Scientist: A loop isoleucine on our target, UPF0225 protein CRN84_19280, sits among the strand side chains of a 79-residue minibinder.

The target sequence is: MSKPCPCGSLKNFTQCCYPLISQQAIASTPSALMRSRYSAYVTQDVEYLISTWHDDYRIANLAESVRLSFENTEWQSLTVIKEEPGNGINEGYVEFIAKYRDLKTDRHHVIHERSHFIKQDGRWYYTSGIKPQVGRNEQCPCGSMRKYKKCCGQD

The binder starts as: MSRKEEAYRDVEVEGYWFQVLWRRGRGLRLFKFSGPGPKLLTKPGVQSVEEAEESIEQFSPRVRRRLRRAMREVLEEAR

Structure prediction before any mutation:
Amino acid sequence: MSKPCPCGSLKNFTQCCYPLISQQAIASTPSALMRSRYSAYVTQDVEYLISTWHDDYRIANLAESVRLSFENTEWQSLTVIKEEPGNGINEGYVEFIAKYRDLKTDRHHVIHERSHFIKQDGRWYYTSGIKPQVGRNEQCPCGSMRKYKKCCGQD
Amino acid sequence: MSRKEEAYRDVEVEGYWFQVLWRRGRGLRLFKFSGPGPKLLTKPGVQSVEEAEESIEQFSPRVRRRLRRAMREVLEEAR
Repeated sequence: MSKPCPCGSLKNFTQCCYPLISQQAIASTPSALMRSRYSAYVTQDVEYLISTWHDDYRIANLAESVRLSFENTEWQSLTVIKEEPGNGINEGYVEFIAKYRDLKTDRHHVIHERSHFIKQDGRWYYTSGIKPQVGRNEQCPCGSMRKYKKCCGQD
Repeated sequence: MSRKEEAYRDVEVEGYWFQVLWRRGRGLRLFKFSGPGPKLLTKPGVQSVEEAEESIEQFSPRVRRRLRRAMREVLEEAR
């Protein structure tokens, strides 16, 4: 029947990220863009990933780099923690945790990032991200009930 | 006589993978690859190796030397 969206929103893919990835609609918020970009990594949609990356922040061979990233990555989950405004209505941030398995080494990895987004000409674009600061003894923001240092804060 | 719009070098050193990129009108940029994609380490408007030094301070002397060399090569190619 219908498939759940990979982004973890608990909606069907066709009612969540697919209309964005197929360019039937545009993301209305930084969080919607973040979820759709994650789903595009899962579905390996290079064109969507490039087109939603702000031009000033793209590497010279971005499409090749993105394709190479698909070869060894099995995405497991996305948790969107929060969205925060930037300086005005055309800037925003999304903090998330994404988990994946490296297929070459069979190791599990965590991406904990606060991603930056700019709205330009009515469309949101991803630019870059940083690793947020979390107290090591604080509860992990992924929802596991574990301390951060014992969960998503491990190296 | 078209002028160069961009120049870049990929750098692999001590297990890190970087790209040094220059684009006309946009300056010098340093990307570090991690997880599923690249992360920009330099601030906007960096125009020289000297201005980029802050962005590489966290790395070993060998890594920094390799990155400086790549930055100089990219800027020279852009001329």

How do they meet?

Colleague: That residue is target Ile59, touched by binder Gln19, Leu21, Phe31, Phe33 and Pro38. Nearby, binder arginines reach the target stretch from Asp55 to Arg58. Every structure and outcome here is a computed prediction, not a measurement.

Scientist: Would tyrosine in place of Gln19 make the binder better?

Colleague: Probably not; it looks far worse. Gln19 rests against target Ile59 and Ala60 and hydrogen-bonds to the Ala60 backbone. The mutant has no reliable pose, so I can only infer that a bulky ring cannot reproduce that bond.

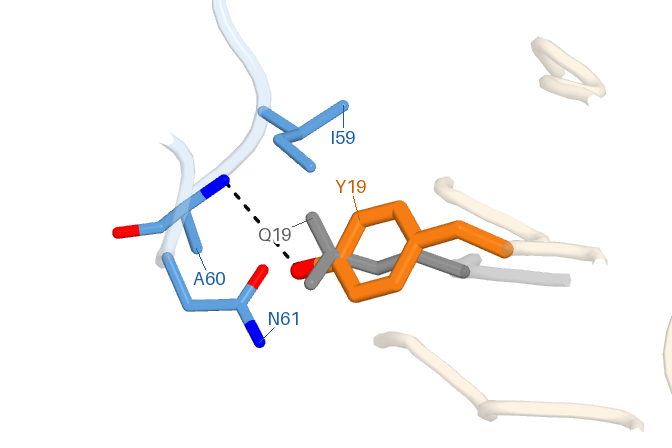
Tyrosine (orange) in place of binder Gln19 (gray), with target Ile59, Ala60 and Asn61 in blue. Here and below, any dashes link polar atoms that lie close in one sampled model; the discussion ignores those that don't recur across predictions.

Scientist: With glutamate in place of Arg29, is predicted binding tighter or looser?

Colleague: Far looser. Arg29 donates a hydrogen bond to the backbone of target Asp56. The mutant's placement is uncertain, but glutamate cannot donate that bond, and the aspartate plausibly repels it.

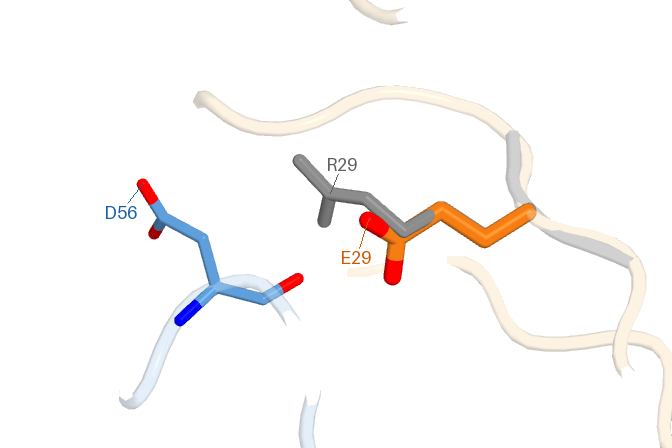
Glutamate in place of binder Arg29, overlaid on the earlier pose beside target Asp56.

Scientist: I'm curious whether leucine in place of Phe31 should hold the target more firmly.

Colleague: No, much less firmly, by prediction. Phe31 lies against target Tyr57 and Ile59. No dependable pose emerges with leucine, which may be too small to cover that surface.

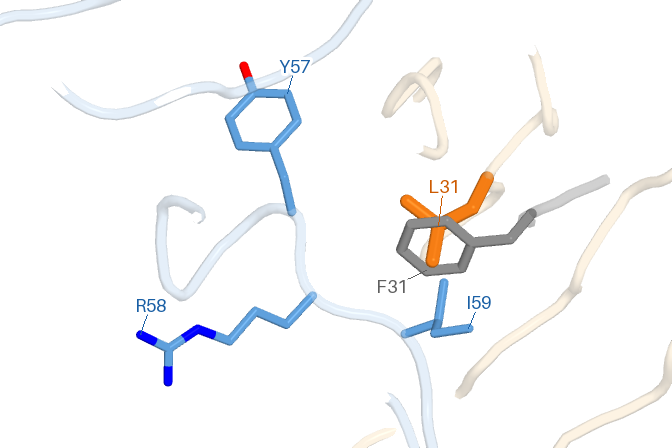
Leucine in place of binder Phe31, near target Tyr57, Arg58 and Ile59.

Scientist: With asparagine in place of Tyr8, is the target expected to be bound more or less avidly?

Colleague: Less avidly, the prediction suggests. Both side chains touch target Ala60, and binder Phe31 even gains contact with target Arg58, so the contacts don't explain the decline.

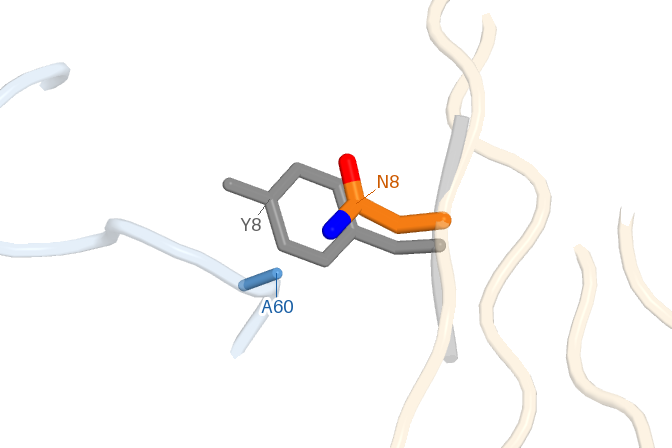
Asparagine in place of binder Tyr8, beside target Ala60.

Scientist: Suppose the binder acquires glycine in place of Leu40. Which way does modelled binding move?

Colleague: Downward, most likely. Leu40 leans on target Tyr57, and the mutant cannot be placed with confidence. Glycine removes the hydrophobic side chain and may also loosen the fourth strand.

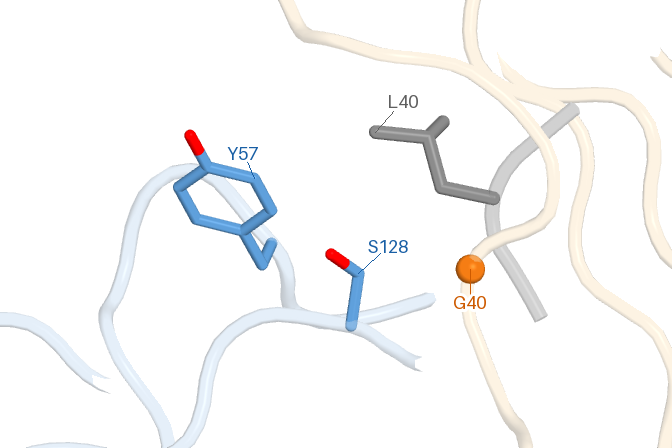
Glycine in place of binder Leu40, near target Tyr57 and Ser128.

Scientist: Would arginine in place of Phe31 improve the binder?

Colleague: Probably not; it looks far worse, with no trustworthy pose. A flexible, charged chain replaces the ring against target Tyr57 and Ile59. Together with the leucine mutant, this suggests that the third strand needs a broad, nonpolar face here.

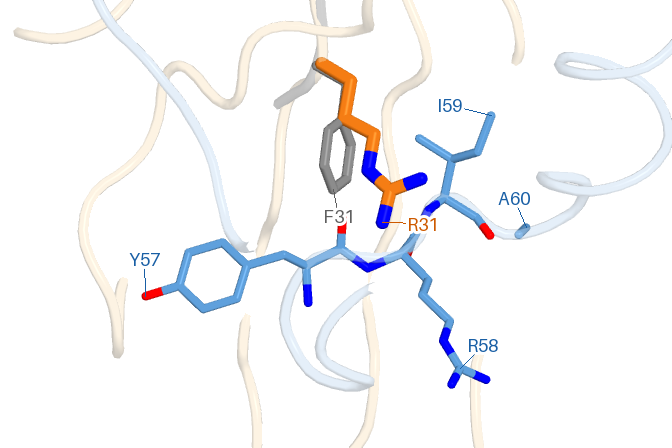
Arginine in place of binder Phe31, overlaid on the earlier pose by target Tyr57 through Ala60.

Scientist: Is the mutant with serine in place of Gln19 a tighter or looser predicted binder?

Colleague: Much looser. Its pose is unresolved, but serine is probably too short to reach the target Ala60 backbone from the second strand. Since tyrosine also fails, glutamine's length and amide may both matter.

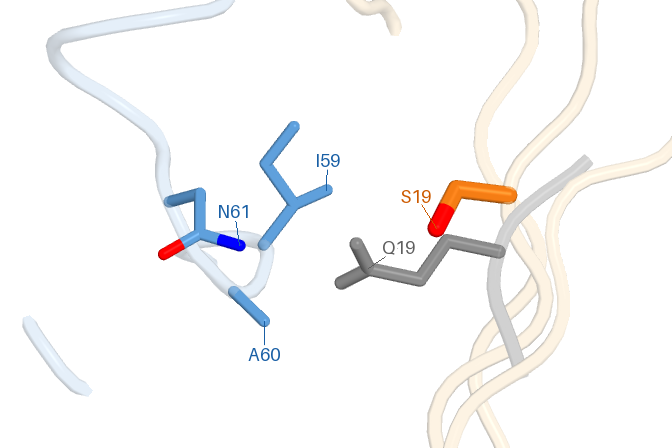
Serine in place of binder Gln19, near target Ile59, Ala60 and Asn61.

Scientist: Is methionine in place of Arg23 expected to hold the target more firmly?

Colleague: No, far less firmly in the prediction. Arg23 hydrogen-bonds to the backbone of target Asp55 and Arg58. The mutant's orientation is unclear, but methionine's side chain has no donor for those carbonyls, a likely cause.

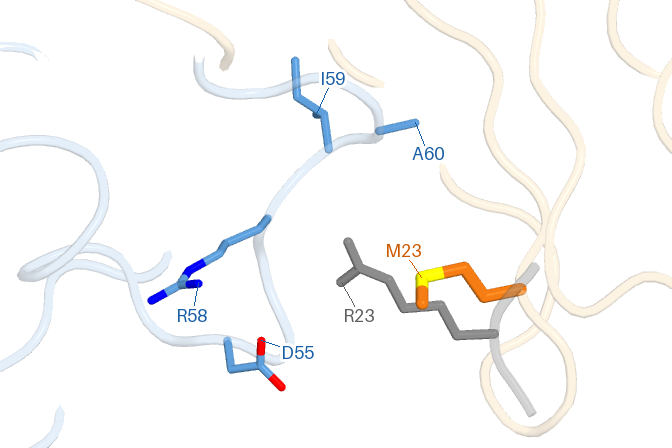
Methionine in place of binder Arg23, near target Asp55 and Arg58.

Scientist: With glutamine in place of Pro38, is modelled binding more or less avid?

Colleague: More avid, it seems. Pro38, on the fourth strand, touches target Trp53 and Ile59. Glutamine keeps the Trp53 contact and trades the other for a hydrogen bond to the target Tyr57 backbone, which plausibly anchors the strand. This mutant replaces the start as the parent sequence, our basis for comparison.

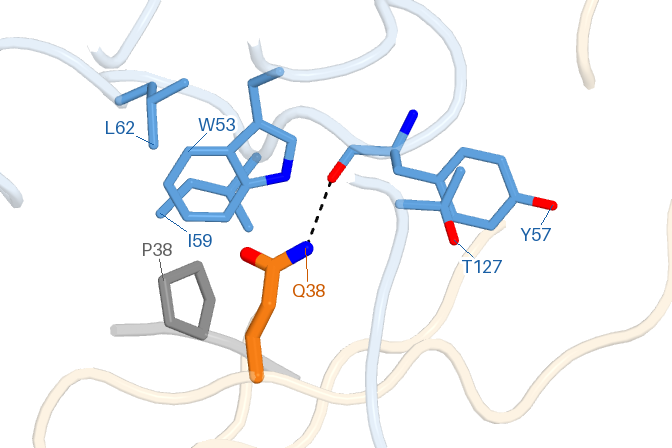
Glutamine in place of binder Pro38, near target Trp53, Tyr57 and Ile59.

Scientist: If the parent sequence takes isoleucine in place of Phe33, where does predicted binding go?

Colleague: Upward, most likely. Phe33 presses on target Ile59, whereas isoleucine only grazes it, and binder Arg23 loses its bond to target Arg58. The contacts don't account for the gain, though isoleucine generally suits strands. The substitution is kept.

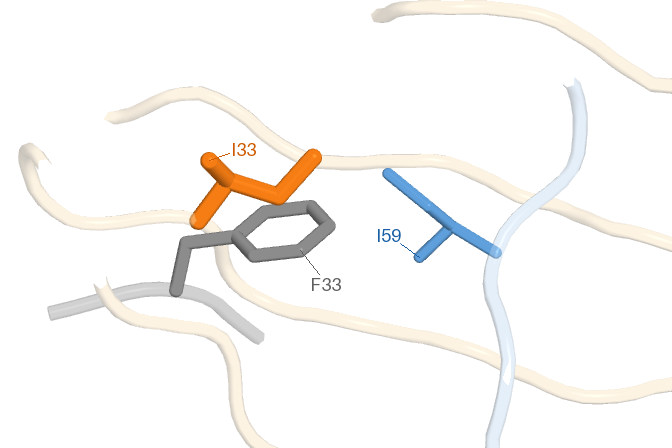
Isoleucine in place of binder Phe33, beside target Ile59.

Scientist: Would leucine in place of Pro36 make a better binder?

Colleague: Probably, yes. In the parent sequence, this loop proline touches target Trp75 and Tyr100. Leucine nestles among target Tyr38, Tyr41, Trp75, Phe96 and Ile111, and its backbone hydrogen-bonds to Tyr41. Filling that largely aromatic pocket is the likely benefit.

Elsewhere, binder Trp17 gains target Ser65 and Leu68, and binder Arg23 switches its bond from target Asp55 to Arg58. Binder Leu21 leaves target Ile59, and binder Arg26 loses its salt bridge to target Asp55. Leu36 joins the parent sequence.

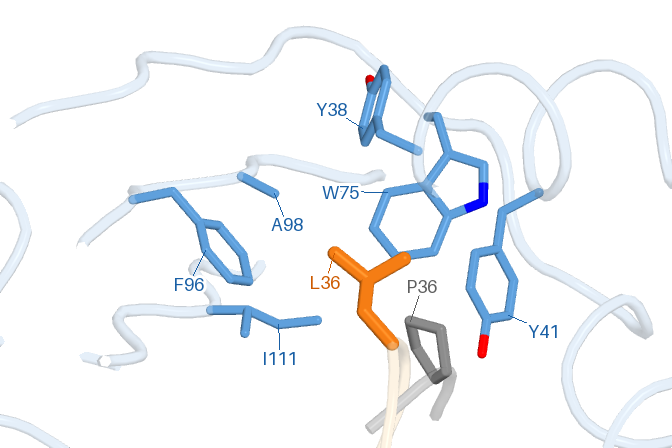
Leucine in place of binder Pro36, with the old binder overlaid on the new pose, among target Tyr38, Tyr41, Trp75, Phe96 and Ile111.

Scientist: Relative to that parent sequence, does glutamate in place of Gln38 tighten or loosen computed binding?

Colleague: It loosens it greatly. By now, Gln38's side chain hydrogen-bonds to the backbone of target Tyr57 and Thr127, while its own backbone bonds to target Tyr126 and Gly129. Glutamate retains only the Tyr126 bond, and a new bond from binder Gly37 to target Tyr41 doesn't compensate. The shapes are similar, so the missing amide donor or added charge is probably responsible.

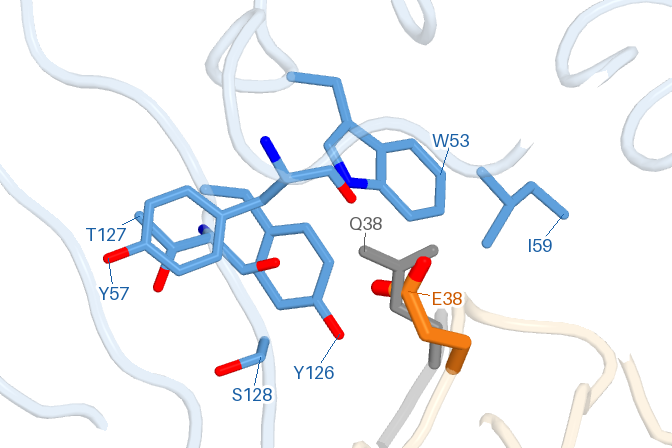
Glutamate in place of binder Gln38, near target Trp53, Tyr57, Tyr126 and Thr127.

Scientist: I wonder whether arginine in place of Gln38 gives a firmer predicted hold.

Colleague: No, a far weaker one. Arginine touches target Trp53 and Ile59 but hydrogen-bonds to target Ser65 instead of glutamine's partners. The pose shifts, and binder Trp17 and Arg23 lose contacts. Arginine can donate bonds, but seems too long for this spot.

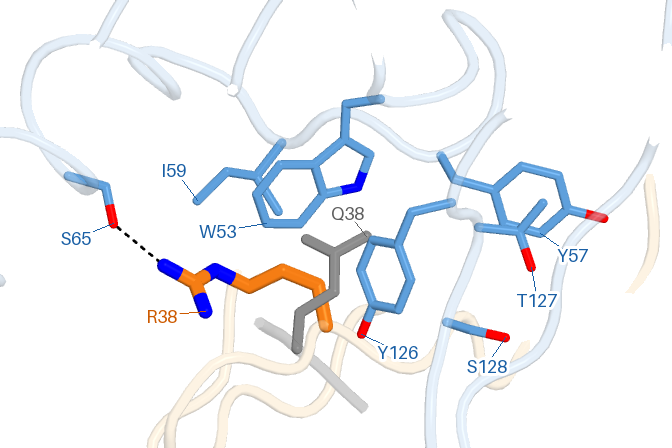
Arginine in place of binder Gln38, near target Trp53, Ile59 and Ser65.

Scientist: With tyrosine in place of Leu36, is expected binding more or less avid?

Colleague: Much less avid, it appears. Tyrosine keeps target Trp75 and Ile111 but leaves Tyr38, Tyr41 and Phe96, reaching Tyr100 and hydrogen-bonding to Ser69 and Thr73 instead. Binder Trp17 loses its packing, and binder Gln38 its bond to target Thr127. The ring probably fits the pocket poorly.

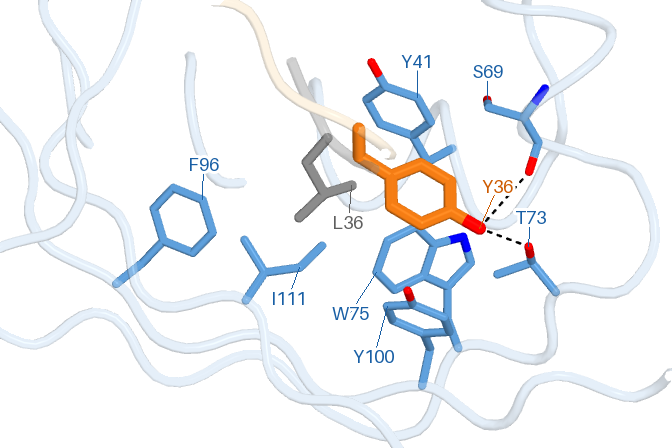
Tyrosine in place of binder Leu36, near target Ser69, Thr73, Trp75 and Tyr100.

Scientist: Suppose the parent sequence gets leucine in place of Gln38. Which way does predicted binding move?

Colleague: Sharply downward, most likely. Leucine touches target Trp53 and Ile59 and preserves the backbone's bonds to Tyr126 and Gly129, but cannot bond to Tyr57 or Thr127. Binder Leu21, Arg26 and Phe31 gain contacts while Trp17 and Ile33 lose theirs. Every alternative at position 38 points to the value of glutamine's neutral amide.

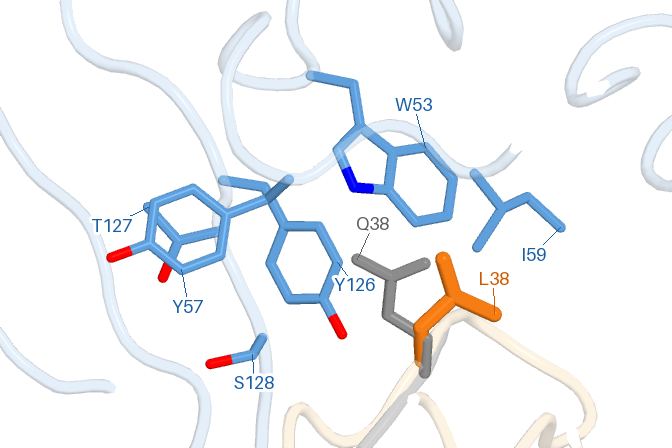
Leucine in place of binder Gln38, near target Trp53, Tyr57, Ile59 and Thr127.

Scientist: Would serine in place of Lys39 make the binder better?

Colleague: Probably, yes. Lys39, salt-bridged to target Glu113 at the start, simply rests on target Gly129 and Ile130 in the parent sequence. Serine hydrogen-bonds to the Gly129 backbone, perhaps fastening the fourth strand to the target's strand. This substitution carries forward.

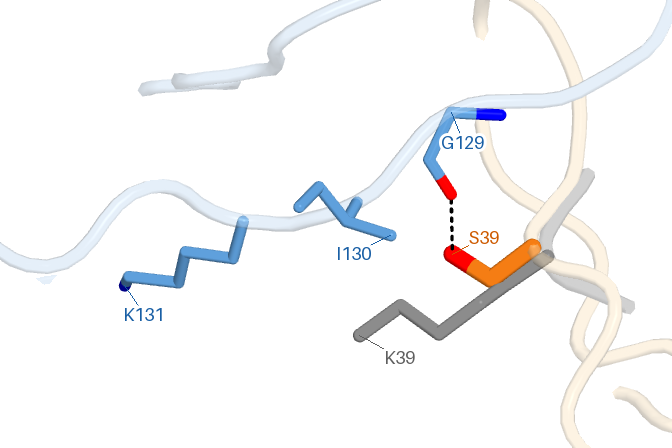
Serine in place of binder Lys39, near target Gly129, Ile130 and Lys131.

Scientist: With Ser39 present, is tyrosine in place of Leu36 predicted to give tighter or looser binding?

Colleague: Far looser. Here tyrosine keeps the packing and backbone bond with target Tyr41, and again bonds to target Ser69 and Thr73. It still misses target Tyr38 and Phe96, suggesting that added polar bonds cannot replace leucine's fit.

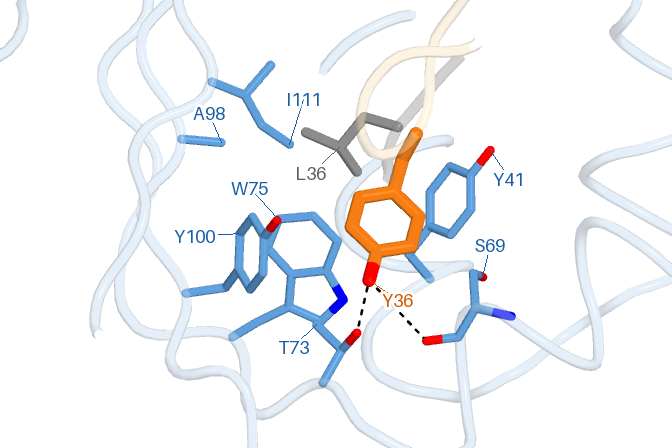
Tyrosine in place of binder Leu36, near target Tyr41, Ser69, Thr73 and Trp75.

Scientist: Is alanine in place of Leu36 expected to hold the target more firmly?

Colleague: No, much less firmly, as modelled. Alanine keeps target Tyr41 and Trp75 but loses Tyr38, Phe96 and Ile111, presumably leaving the pocket underfilled. Binder Gln38 also loses its contacts with target Thr127 and Ser128.

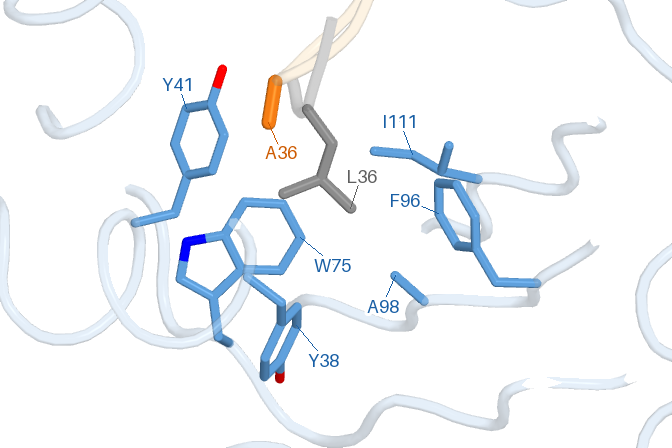
Alanine in place of binder Leu36, among target Tyr38, Tyr41, Trp75, Phe96 and Ile111.

Scientist: Which design ranks highest overall?

Colleague: The one combining Ile33, Leu36, Gln38 and Ser39. It is predicted to be far better than the start, with a confidently modelled interface.

Its sequence is: MSRKEEAYRDVEVEGYWFQVLWRRGRGLRLFKISGLGQSLLTKPGVQSVEEAEESIEQFSPRVRRRLRRAMREVLEEAR

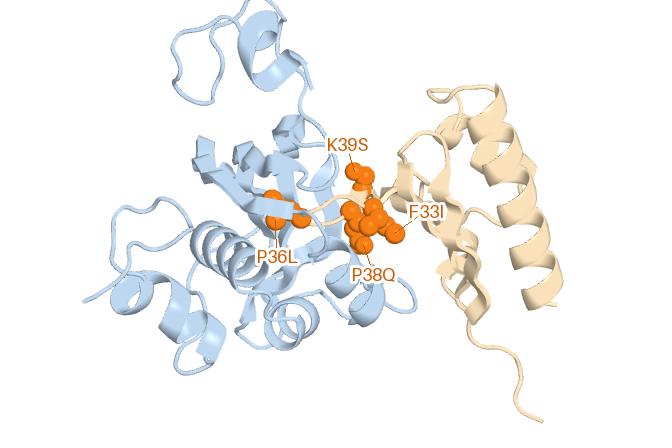
The whole final complex, with the target pale blue, the binder pale orange and side chains that differ from the start as orange spheres.

Scientist: So what does this target want from a binder?

Colleague: The predictions favor well-fitted hydrophobic packing together with side chains that hydrogen-bond to the target's backbone. For packing, they favor leucine at binder position 36, in the pocket lined by target Tyr38, Tyr41, Trp75, Phe96 and Ile111. They also favor an aromatic ring at 31 against target Ile59 and leucine at 40 against target Tyr57. Tyrosine at 8 and isoleucine at 33 are preferred for less evident reasons.

For backbone bonding, they favor binder Gln19 with target Ala60, Gln38 with target Tyr57 and Thr127, and Ser39 with target Gly129. Binder Arg23 and Arg29 supply donors and positive charge around the target's acidic Asp55 and Asp56.

The predictions disfavor glutamate at 29, methionine at 23, glycine at 40, loss of the ring at 8 or 31, and every replacement tried for the glutamines at 19 and 38. At 36, they point away from side chains as small as alanine or as bulky as tyrosine.